Scientist: This site on a DUF7793 domain-containing protein from unclassified Flavobacteriales has oily methionine and phenylalanine side chains beside polar, charged loops. A binder has to cover the former without stranding the latter away from water.

The target sequence is: MVANNIHTQLNHAEIIHLQHNLYLLKFDDNYEIELEDAIEIDQAFIKITNNQPFCVVVDARNKYSSVSNDARNFFANDPEILPIRKKIALVVNNMPTRMIANFFVKFNRPKTPTKVFNDYSKAIDWLNEE

The starting minibinder, 93 residues long, is: NEAIQAAKAILQLLSSIKGLKEEVKEIMKYVKEFEKEYPKYKKHAKRILKRLREIYEELKKEKPDAAKLARLIEKAGEAFQEAMRALRRDAQQ

Backbone model:
């Protein structure tokens, strides 16, 4: 249960350890993640994971959160996180957010394997695959 | 063996361009659906569609210009971000 998991609260995001090497990332609702926020998030992952390999599900259902261009480029290319971040699943459930997420995943080409889902459990299943 | 690696790089690039053309067409369909279902944001949808068509037309060329594609993709991203900001402002009210 998420309530019993370790939660790490950041300025505009929260990281929740789900199990093993699997983490949940949530952004603040109605907020655009900036470069400084992205740096804080990646440094938090490095600390929480003890620099070990991990997978992350980003749960953006029922939200209009976004990521600035500078923050997106940082997430995609951060040399400290790339060796340990193995998969990203992005869960979105409204048409405008899915439209935007699909564009950026396809054309910003993150180096970490990334997929967009509209179903949280399917996202978790994919993250648990080899 | 440099010739073999160059040939592999060229084949990967060509496959990527073909995939991108299909992805642009799919995204354009979503934006047209967005325009229909969200008439308040018609101007945002039309601006996005204009930028996507520019990407598609460049990808159709025999020798697409990578620097131009990068600029066109950036402009399309800006149009998507403007739409998200408008949606976010309205949701806060």
């Amino acid at each position: 249960m998420v309530a019993n998991n370790i939660h790490t609260q950041l300025n505009h995001a929260e990281i929740i350890h789900l199990q093993h090497n699997l983490y949940l990332l949530k952004f603040d609702d109605n907020y655009e993640i900036e470069l400084e926020d992205a740096i804080e998030i990646d440094q938090a992952f490095i600390k929480i994971t003890n620099n070990q390999p991990f997978c992350v599900v980003v749960d953006a259902r029922n939200k209009y959160s976004s990521v600035s261009n500078d923050a997106r480029n940082f997430f995609a290319n951060d040399p400290e996180i790339l060796p340990i971040r193995k998969k990203i699943a992005l869960v979105v459930n409204n048409m405008p957010t899915r439209m935007i997420a699909n564009f950026f995943v396809k054309f910003n080409r993150p180096k970490t394997p990334t997929k967009v889902f509209n179903d949280y459990s399917k996202a978790i299943d994919w993250l648990n695959e080899e | 063996n440099e010739a073999i690696q160059a040939a592999k790089a060229i084949l990967q690039l060509l496959s990527s361009i073909k995939g991108l053309k299909e992805e642009v067409k799919e995204i354009m369909k979503y934006v047209k659906e967005f325009e229909k279902e969200y008439p308040k944001y018609k101007k945002h949808a039309k601006r996005i569609l204009k930028r996507l068509r520019e990407i598609y037309e460049e990808l159709k060329k025999e020798k697409p210009d990578a620097a131009k594609l990068a600029r066109l993709i950036e402009k399309a991203g800006e149009a998507f971000q403007e739409a998200m900001r408008a949606l976010r402002r309205d949701a806060q009210q």

How do they meet?

Colleague: All structures and binding effects here are computed predictions, with no experimental measurement behind them. The binder's helices 2 and 4 cover the target's hydrophobic stretch from Met95 to Phe107, and helix 4 also reaches target Asn30, Glu32 and Tyr64. Each round mutates the reference, meaning the best binder so far.

Scientist: What does F80L do in helix 4?

Colleague: The modelled interaction gets stronger, and this becomes the reference. Leucine touches target Met99, Ile100 and Phe103, just as phenylalanine did. Binder Ile27 trades target Phe107 for Asn102, and binder Tyr30 gains target Met95. A smaller hydrophobic side chain may let the helices settle better.

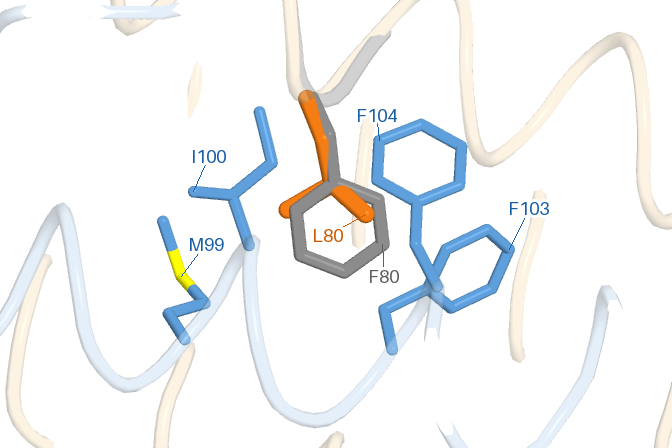
F80L is shown beside target Met99, Ile100 and Phe103, with the old side chain gray, the new one orange and target residues blue. These views use one predicted model apiece and draw its polar contacts as dashes; the text goes by what most predictions agree on, which may be fewer bonds.

Scientist: And F34Y, in helix 2?

Colleague: It makes the modelled interaction much weaker, so Phe34 stays. Tyrosine keeps the contacts with target Pro96 and Met99 and adds Met95, which hardly explains the drop. Perhaps its hydroxyl is costly to bury in such nonpolar surroundings.

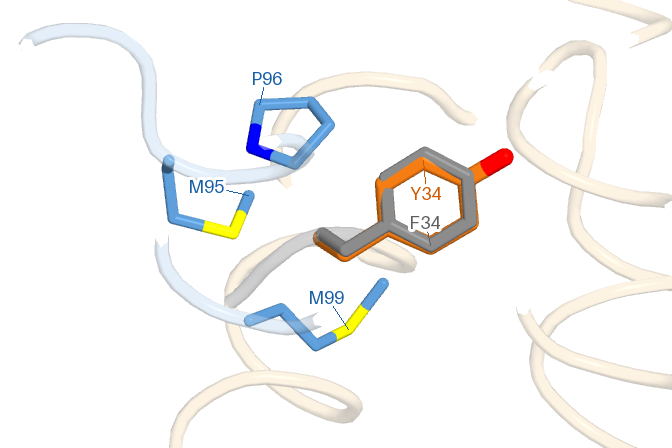
F34Y is shown with target Met95, Pro96 and Met99.

Scientist: What about M84R, R85Q and Q92N together in helix 4?

Colleague: The modelled interaction is far weaker, and the variant has no reliable placement. In the reference, Met84 lies against target Tyr64 and Pro96, Arg85 forms a salt bridge with target Glu32, and Gln92 hydrogen-bonds to the target's Asn30 backbone. Burying a charge or removing the bridge could hurt, but their effects cannot be separated.

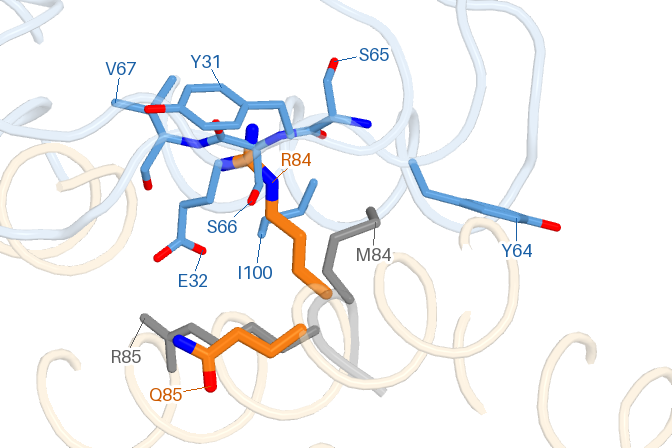
M84R and R85Q are laid onto the earlier pose near target Glu32, Tyr64 and Ile100.

Scientist: How do Q81I and R88F fare on that helix?

Colleague: They weaken the modelled interaction greatly, leaving the bound arrangement uncertain. Gln81 hydrogen-bonds to the target's Val67 backbone and Asn69, while Arg88 pairs with target Glu32 and bonds to Ser66 and the Tyr64 backbone. Neither hydrophobic replacement can supply those bonds, which plausibly accounts for the loss.

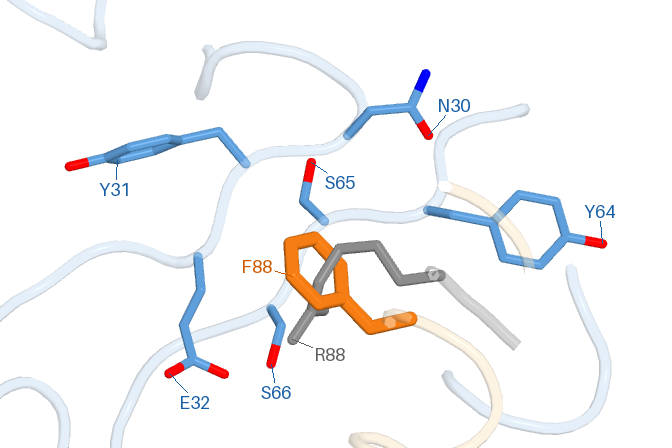
R88F is shown with target Glu32, Tyr64 and Ser66.

Scientist: Suppose I27F and F34Y in helix 2 are combined with Q92N?

Colleague: The result is a much weaker modelled interaction. Phe27 adds target Met99 to isoleucine's Asn102 and Phe103 contacts, Tyr34 adds target Met95, and Asn92 still bonds to target Asn30. However, binder Leu52, Ile73 and Gln81 lose target Phe103, Phe107 and Phe104, respectively. F34Y is already harmful alone, so the other mutations cannot be judged.

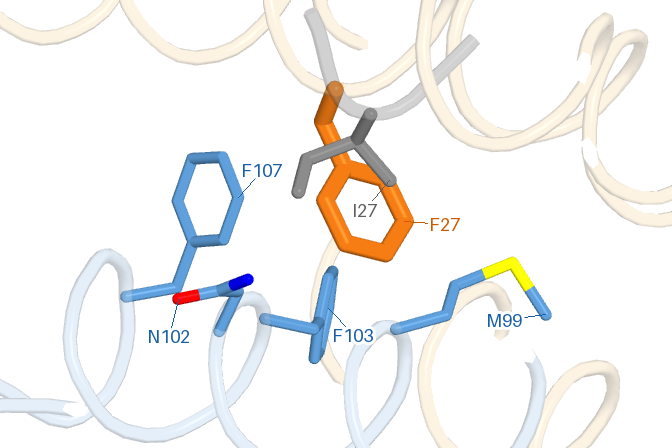
I27F is shown among target Met99, Asn102, Phe103 and Phe107.

Scientist: What happens with Y30W in helix 2?

Colleague: The modelled interaction gets weaker. Binder Tyr30 rests against target Met95 and Met99, whereas tryptophan touches Asn102 instead. The larger ring seems to fit poorly beside the methionines. The reference still carries only F80L.

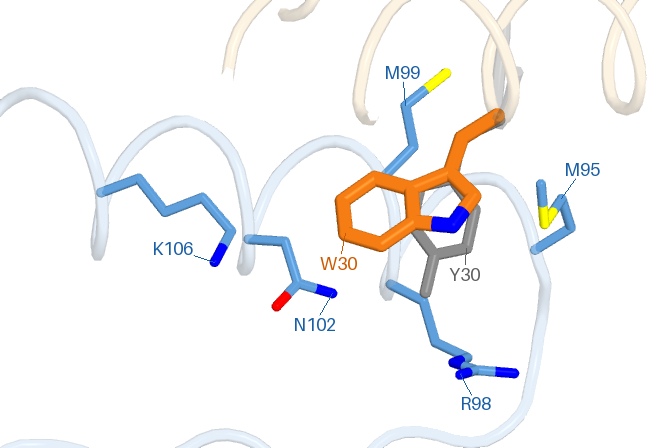
Y30W is shown near target Met95, Met99 and Asn102.

Scientist: And Q12R in helix 1 with V31T in helix 2?

Colleague: The modelled interaction is essentially unchanged, and neither is kept. Binder position 12 has no persistent contact either way, and threonine, similar in shape to valine, preserves the contact with target Met99. Binder Glu23 loses its salt bridge to target Lys106 without an evident net cost.

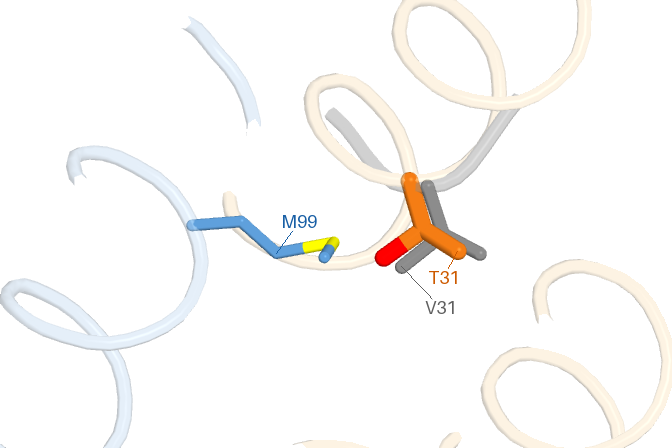
V31T is shown next to target Met99.

Scientist: What comes of E23R in helix 2, with L80K and A91W in helix 4?

Colleague: A far weaker modelled interaction, with no dependable bound structure. Arginine replaces an acid paired with target Lys106, lysine brings charge to where leucine meets target Met99, Ile100 and Phe103, and tryptophan adds bulk where alanine meets target Tyr64. Repulsion, charge burial and crowding are all possible causes.

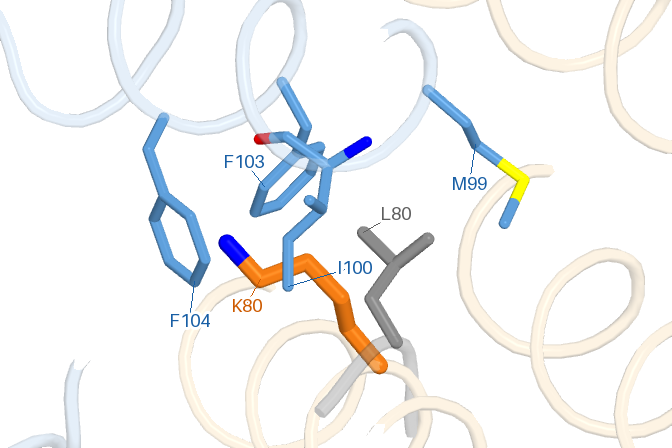
L80K is laid onto the earlier pose beside target Met99, Ile100 and Phe103.

Scientist: How about Y30L with Q92N?

Colleague: This pair strengthens the modelled interaction, and both join the reference. Leu30 keeps target Met95 and exchanges Met99 for Asn102. Asn92 still touches target Asn30 but lacks glutamine's hydrogen bond to its backbone, and binder Glu23 loses its salt bridge. These contacts don't explain the gain, and neither mutation can take sole credit.

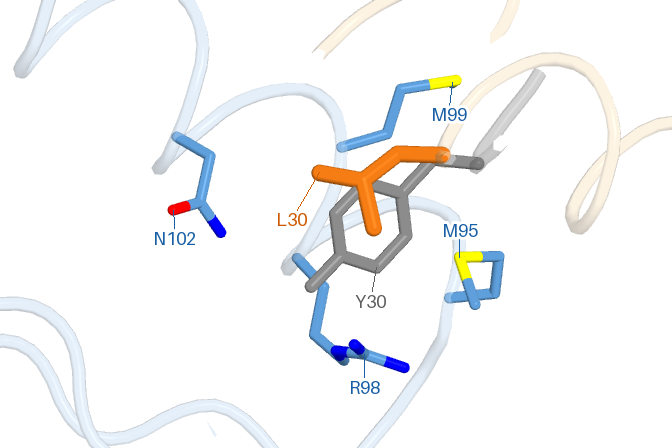
Y30L is shown near target Met95, Met99 and Asn102.

Scientist: What does G77V do in helix 4?

Colleague: The modelled interaction weakens sharply. Glycine only grazes target Phe103 and Phe104. Valine makes fuller contact with Phe103, but binder Ile48 loses target Met99. The branched side chain probably props apart surfaces that need to lie close, despite being hydrophobic.

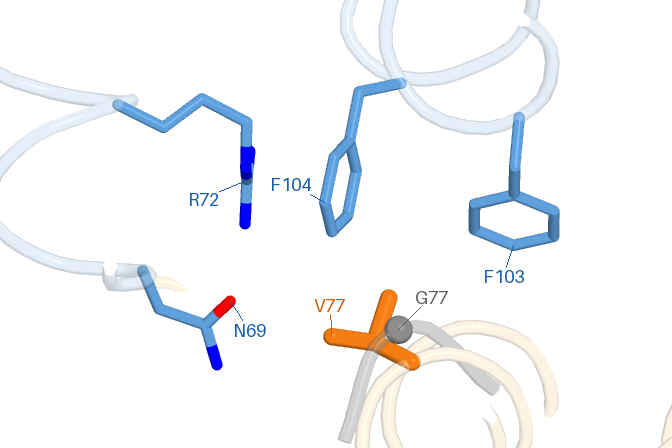
G77V is shown with target Asn69, Arg72, Phe103 and Phe104.

Scientist: And A76M with R88F, on the same helix?

Colleague: Here the modelled interaction is much weaker, and the binder cannot be placed with confidence. Methionine may crowd target Phe103, which Ala76 already touches, while phenylalanine removes Arg88's polar bonding groups. Both variants containing R88F fare badly, which casts suspicion on it without isolating it.

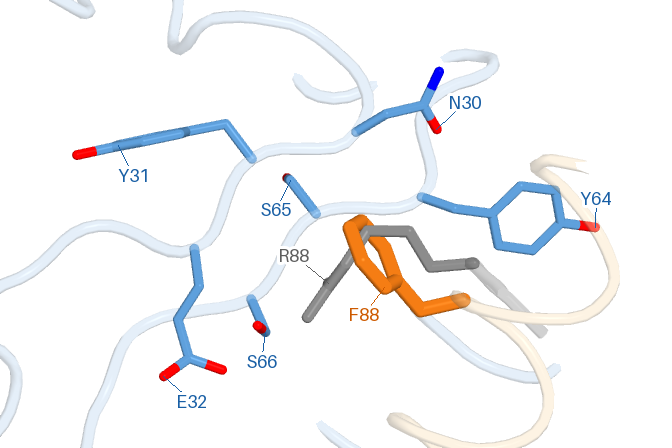
R88F is shown beside target Asn30, Glu32, Tyr64 and Ser66.

Scientist: What about I27V in helix 2?

Colleague: It leaves the modelled interaction about level, so Ile27 stays. Valine retains target Phe103 and Lys106 but loses Asn102, while binder Leu30 picks up target Met99. This position apparently tolerates a slightly smaller branched side chain.

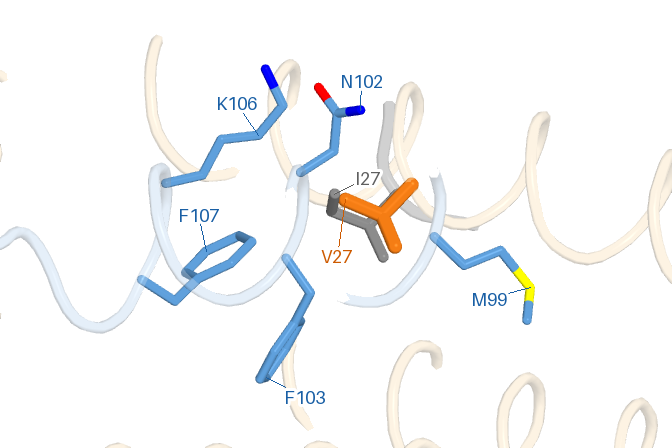
I27V is shown with target Asn102, Phe103 and Lys106.

Scientist: How does a round with L13I, V24A and Q81N go, across helices 1, 2 and 4?

Colleague: The modelled interaction becomes stronger, and all three enter the reference. Position 13 has no lasting target contact before or after, and Ala24 keeps valine's contact with target Phe107. Asn81 retains the bond to the target's Val67 backbone, swaps Asn69 for Arg72 and touches Glu32. Binder Gln12 and Ser16 gain hydrogen bonds to target Arg109, though binder Arg88 loses its salt bridge. The new polar contacts may help, but no single mutation is shown to be responsible.

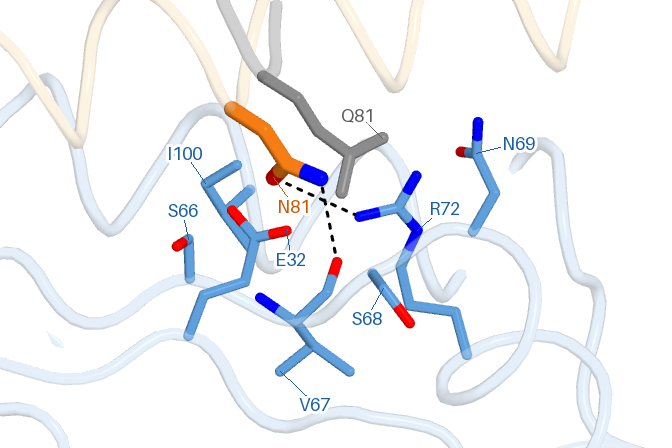
Q81N is shown among target Glu32, Val67, Asn69 and Arg72.

Scientist: What follows from L20P in helix 2?

Colleague: A much weaker modelled interaction, without a trustworthy bound position. Leucine lies against target Phe107. Proline has less reach and lacks the backbone NH used in helical hydrogen bonding, so it may disturb both contact and helix.

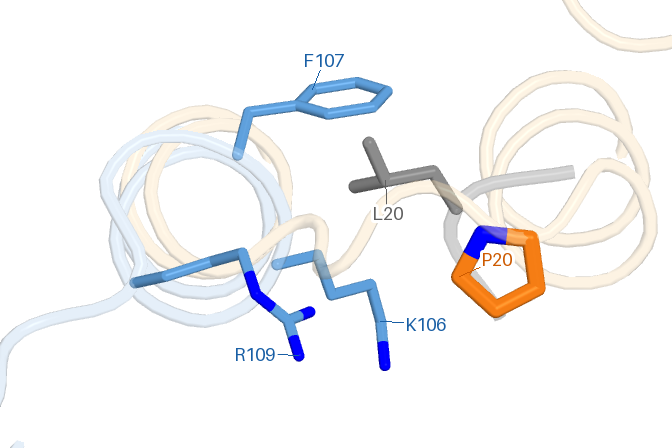
L20P is laid onto the earlier pose near target Lys106, Phe107 and Arg109.

Scientist: And L30Q and F34L in helix 2, with I73F in helix 4?

Colleague: Together they make the modelled interaction far weaker, and the new contacts are uncertain. In the reference, Leu30 meets target Met95 and Asn102, Phe34 covers target Met95, Pro96 and Met99, and Ile73 touches target Phe103 and Phe107. The mutations may strip hydrophobic cover from one end of the patch while crowding the other.

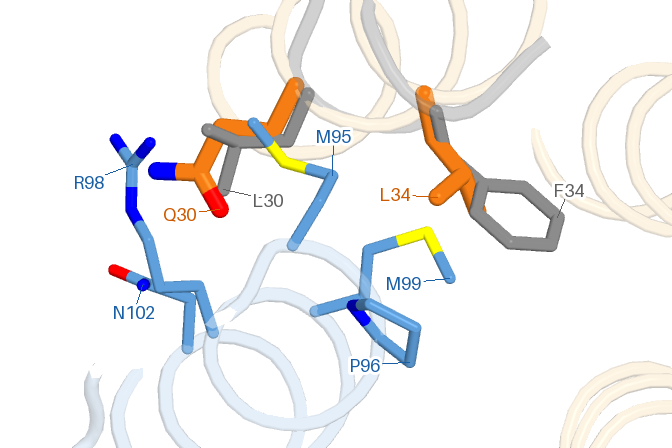
L30Q and F34L are laid onto the earlier pose by target Met95, Pro96, Met99 and Asn102.

Scientist: What about F34W and I73W, with Y38L in the loop after helix 2?

Colleague: Again the modelled interaction gets much weaker, with no convincing placement. Tryptophans may be too large for the spaces Phe34 and Ile73 fill, and leucine removes the Tyr38 ring beside target Pro96. Their separate effects are unknown.

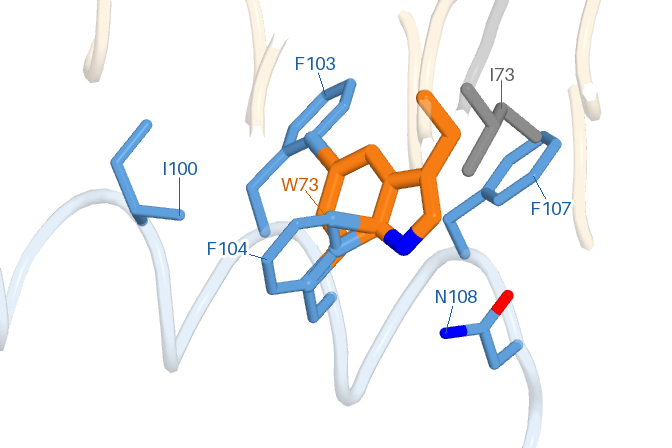
I73W is shown with target Phe103, Phe104 and Phe107.

Scientist: How do E23D and A91L turn out?

Colleague: The modelled interaction ends up far weaker. Glu23 only touches target Lys106 in this reference, whereas aspartate forms salt bridges with Lys106 and Arg109. Leu91 meets target Tyr64, as alanine does. Binder Gln12 and Ser16 lose their bonds to target Arg109, so aspartate may divert that arginine, though leucine's bulk could also matter.

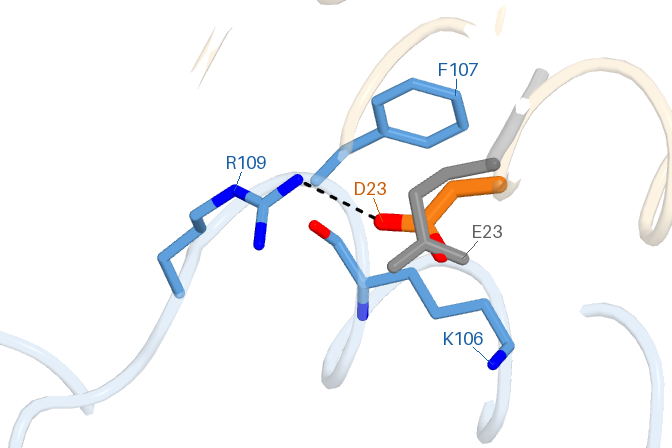
E23D is shown near target Lys106, Phe107 and Arg109.

Scientist: And A9N in helix 1?

Colleague: The modelled interaction hardly changes, and Ala9 stays. Alanine just brushes target Asn73, and asparagine finds no regular partner, suggesting that this position contributes little.

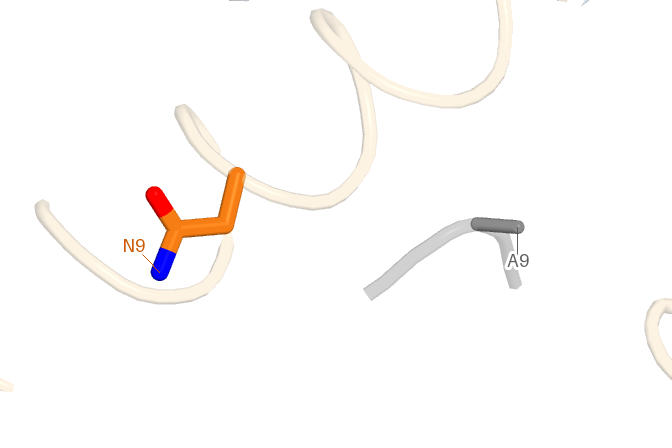
A9N is shown with the old binder laid onto the new pose and no target residue close enough to draw.

Scientist: Which design comes out best overall?

Colleague: The one carrying L13I, V24A, Y30L, F80L, Q81N and Q92N. Its interface is confidently predicted, and its modelled interaction is much stronger than the starting design's.

Its sequence is: NEAIQAAKAILQILSSIKGLKEEAKEIMKLVKEFEKEYPKYKKHAKRILKRLREIYEELKKEKPDAAKLARLIEKAGEALNEAMRALRRDANQ

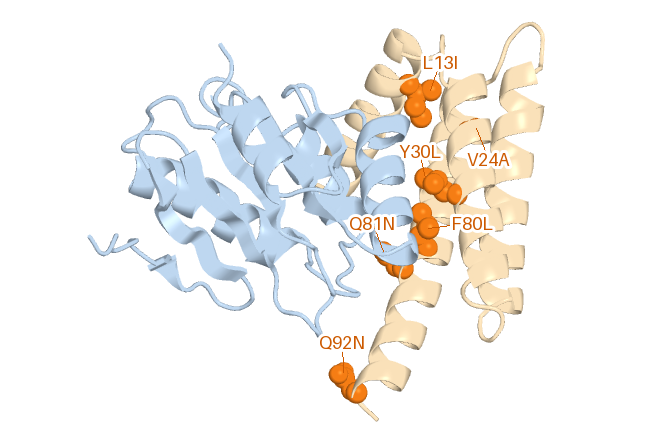
The whole final complex shows the target in pale blue and the binder in pale orange, with side chains that differ from the start as orange spheres.

Scientist: So what does this target want from a binder?

Colleague: The predictions favor closely fitted hydrophobic cover over target Met95 to Phe107. On the binder, single mutations support leucine at 80, phenylalanine over tyrosine at 34, glycine over valine at 77, leucine over proline at 20, and either isoleucine or valine at 27. Leu30, Ile73 and Met84 also cover this patch, though their support comes from combined mutations.

Around it, the predictions favor polar partners, again on less direct evidence: binder Asn81 for target Val67 and Arg72, Arg85 for target Glu32, Arg88 for target Tyr64 and Ser66, and Gln12 and Ser16 for target Arg109. They argue against bulky replacements in tight spaces, charges over the oily patch, proline in a contacting helix, and hydrophobic groups in place of those hydrogen-bonding side chains.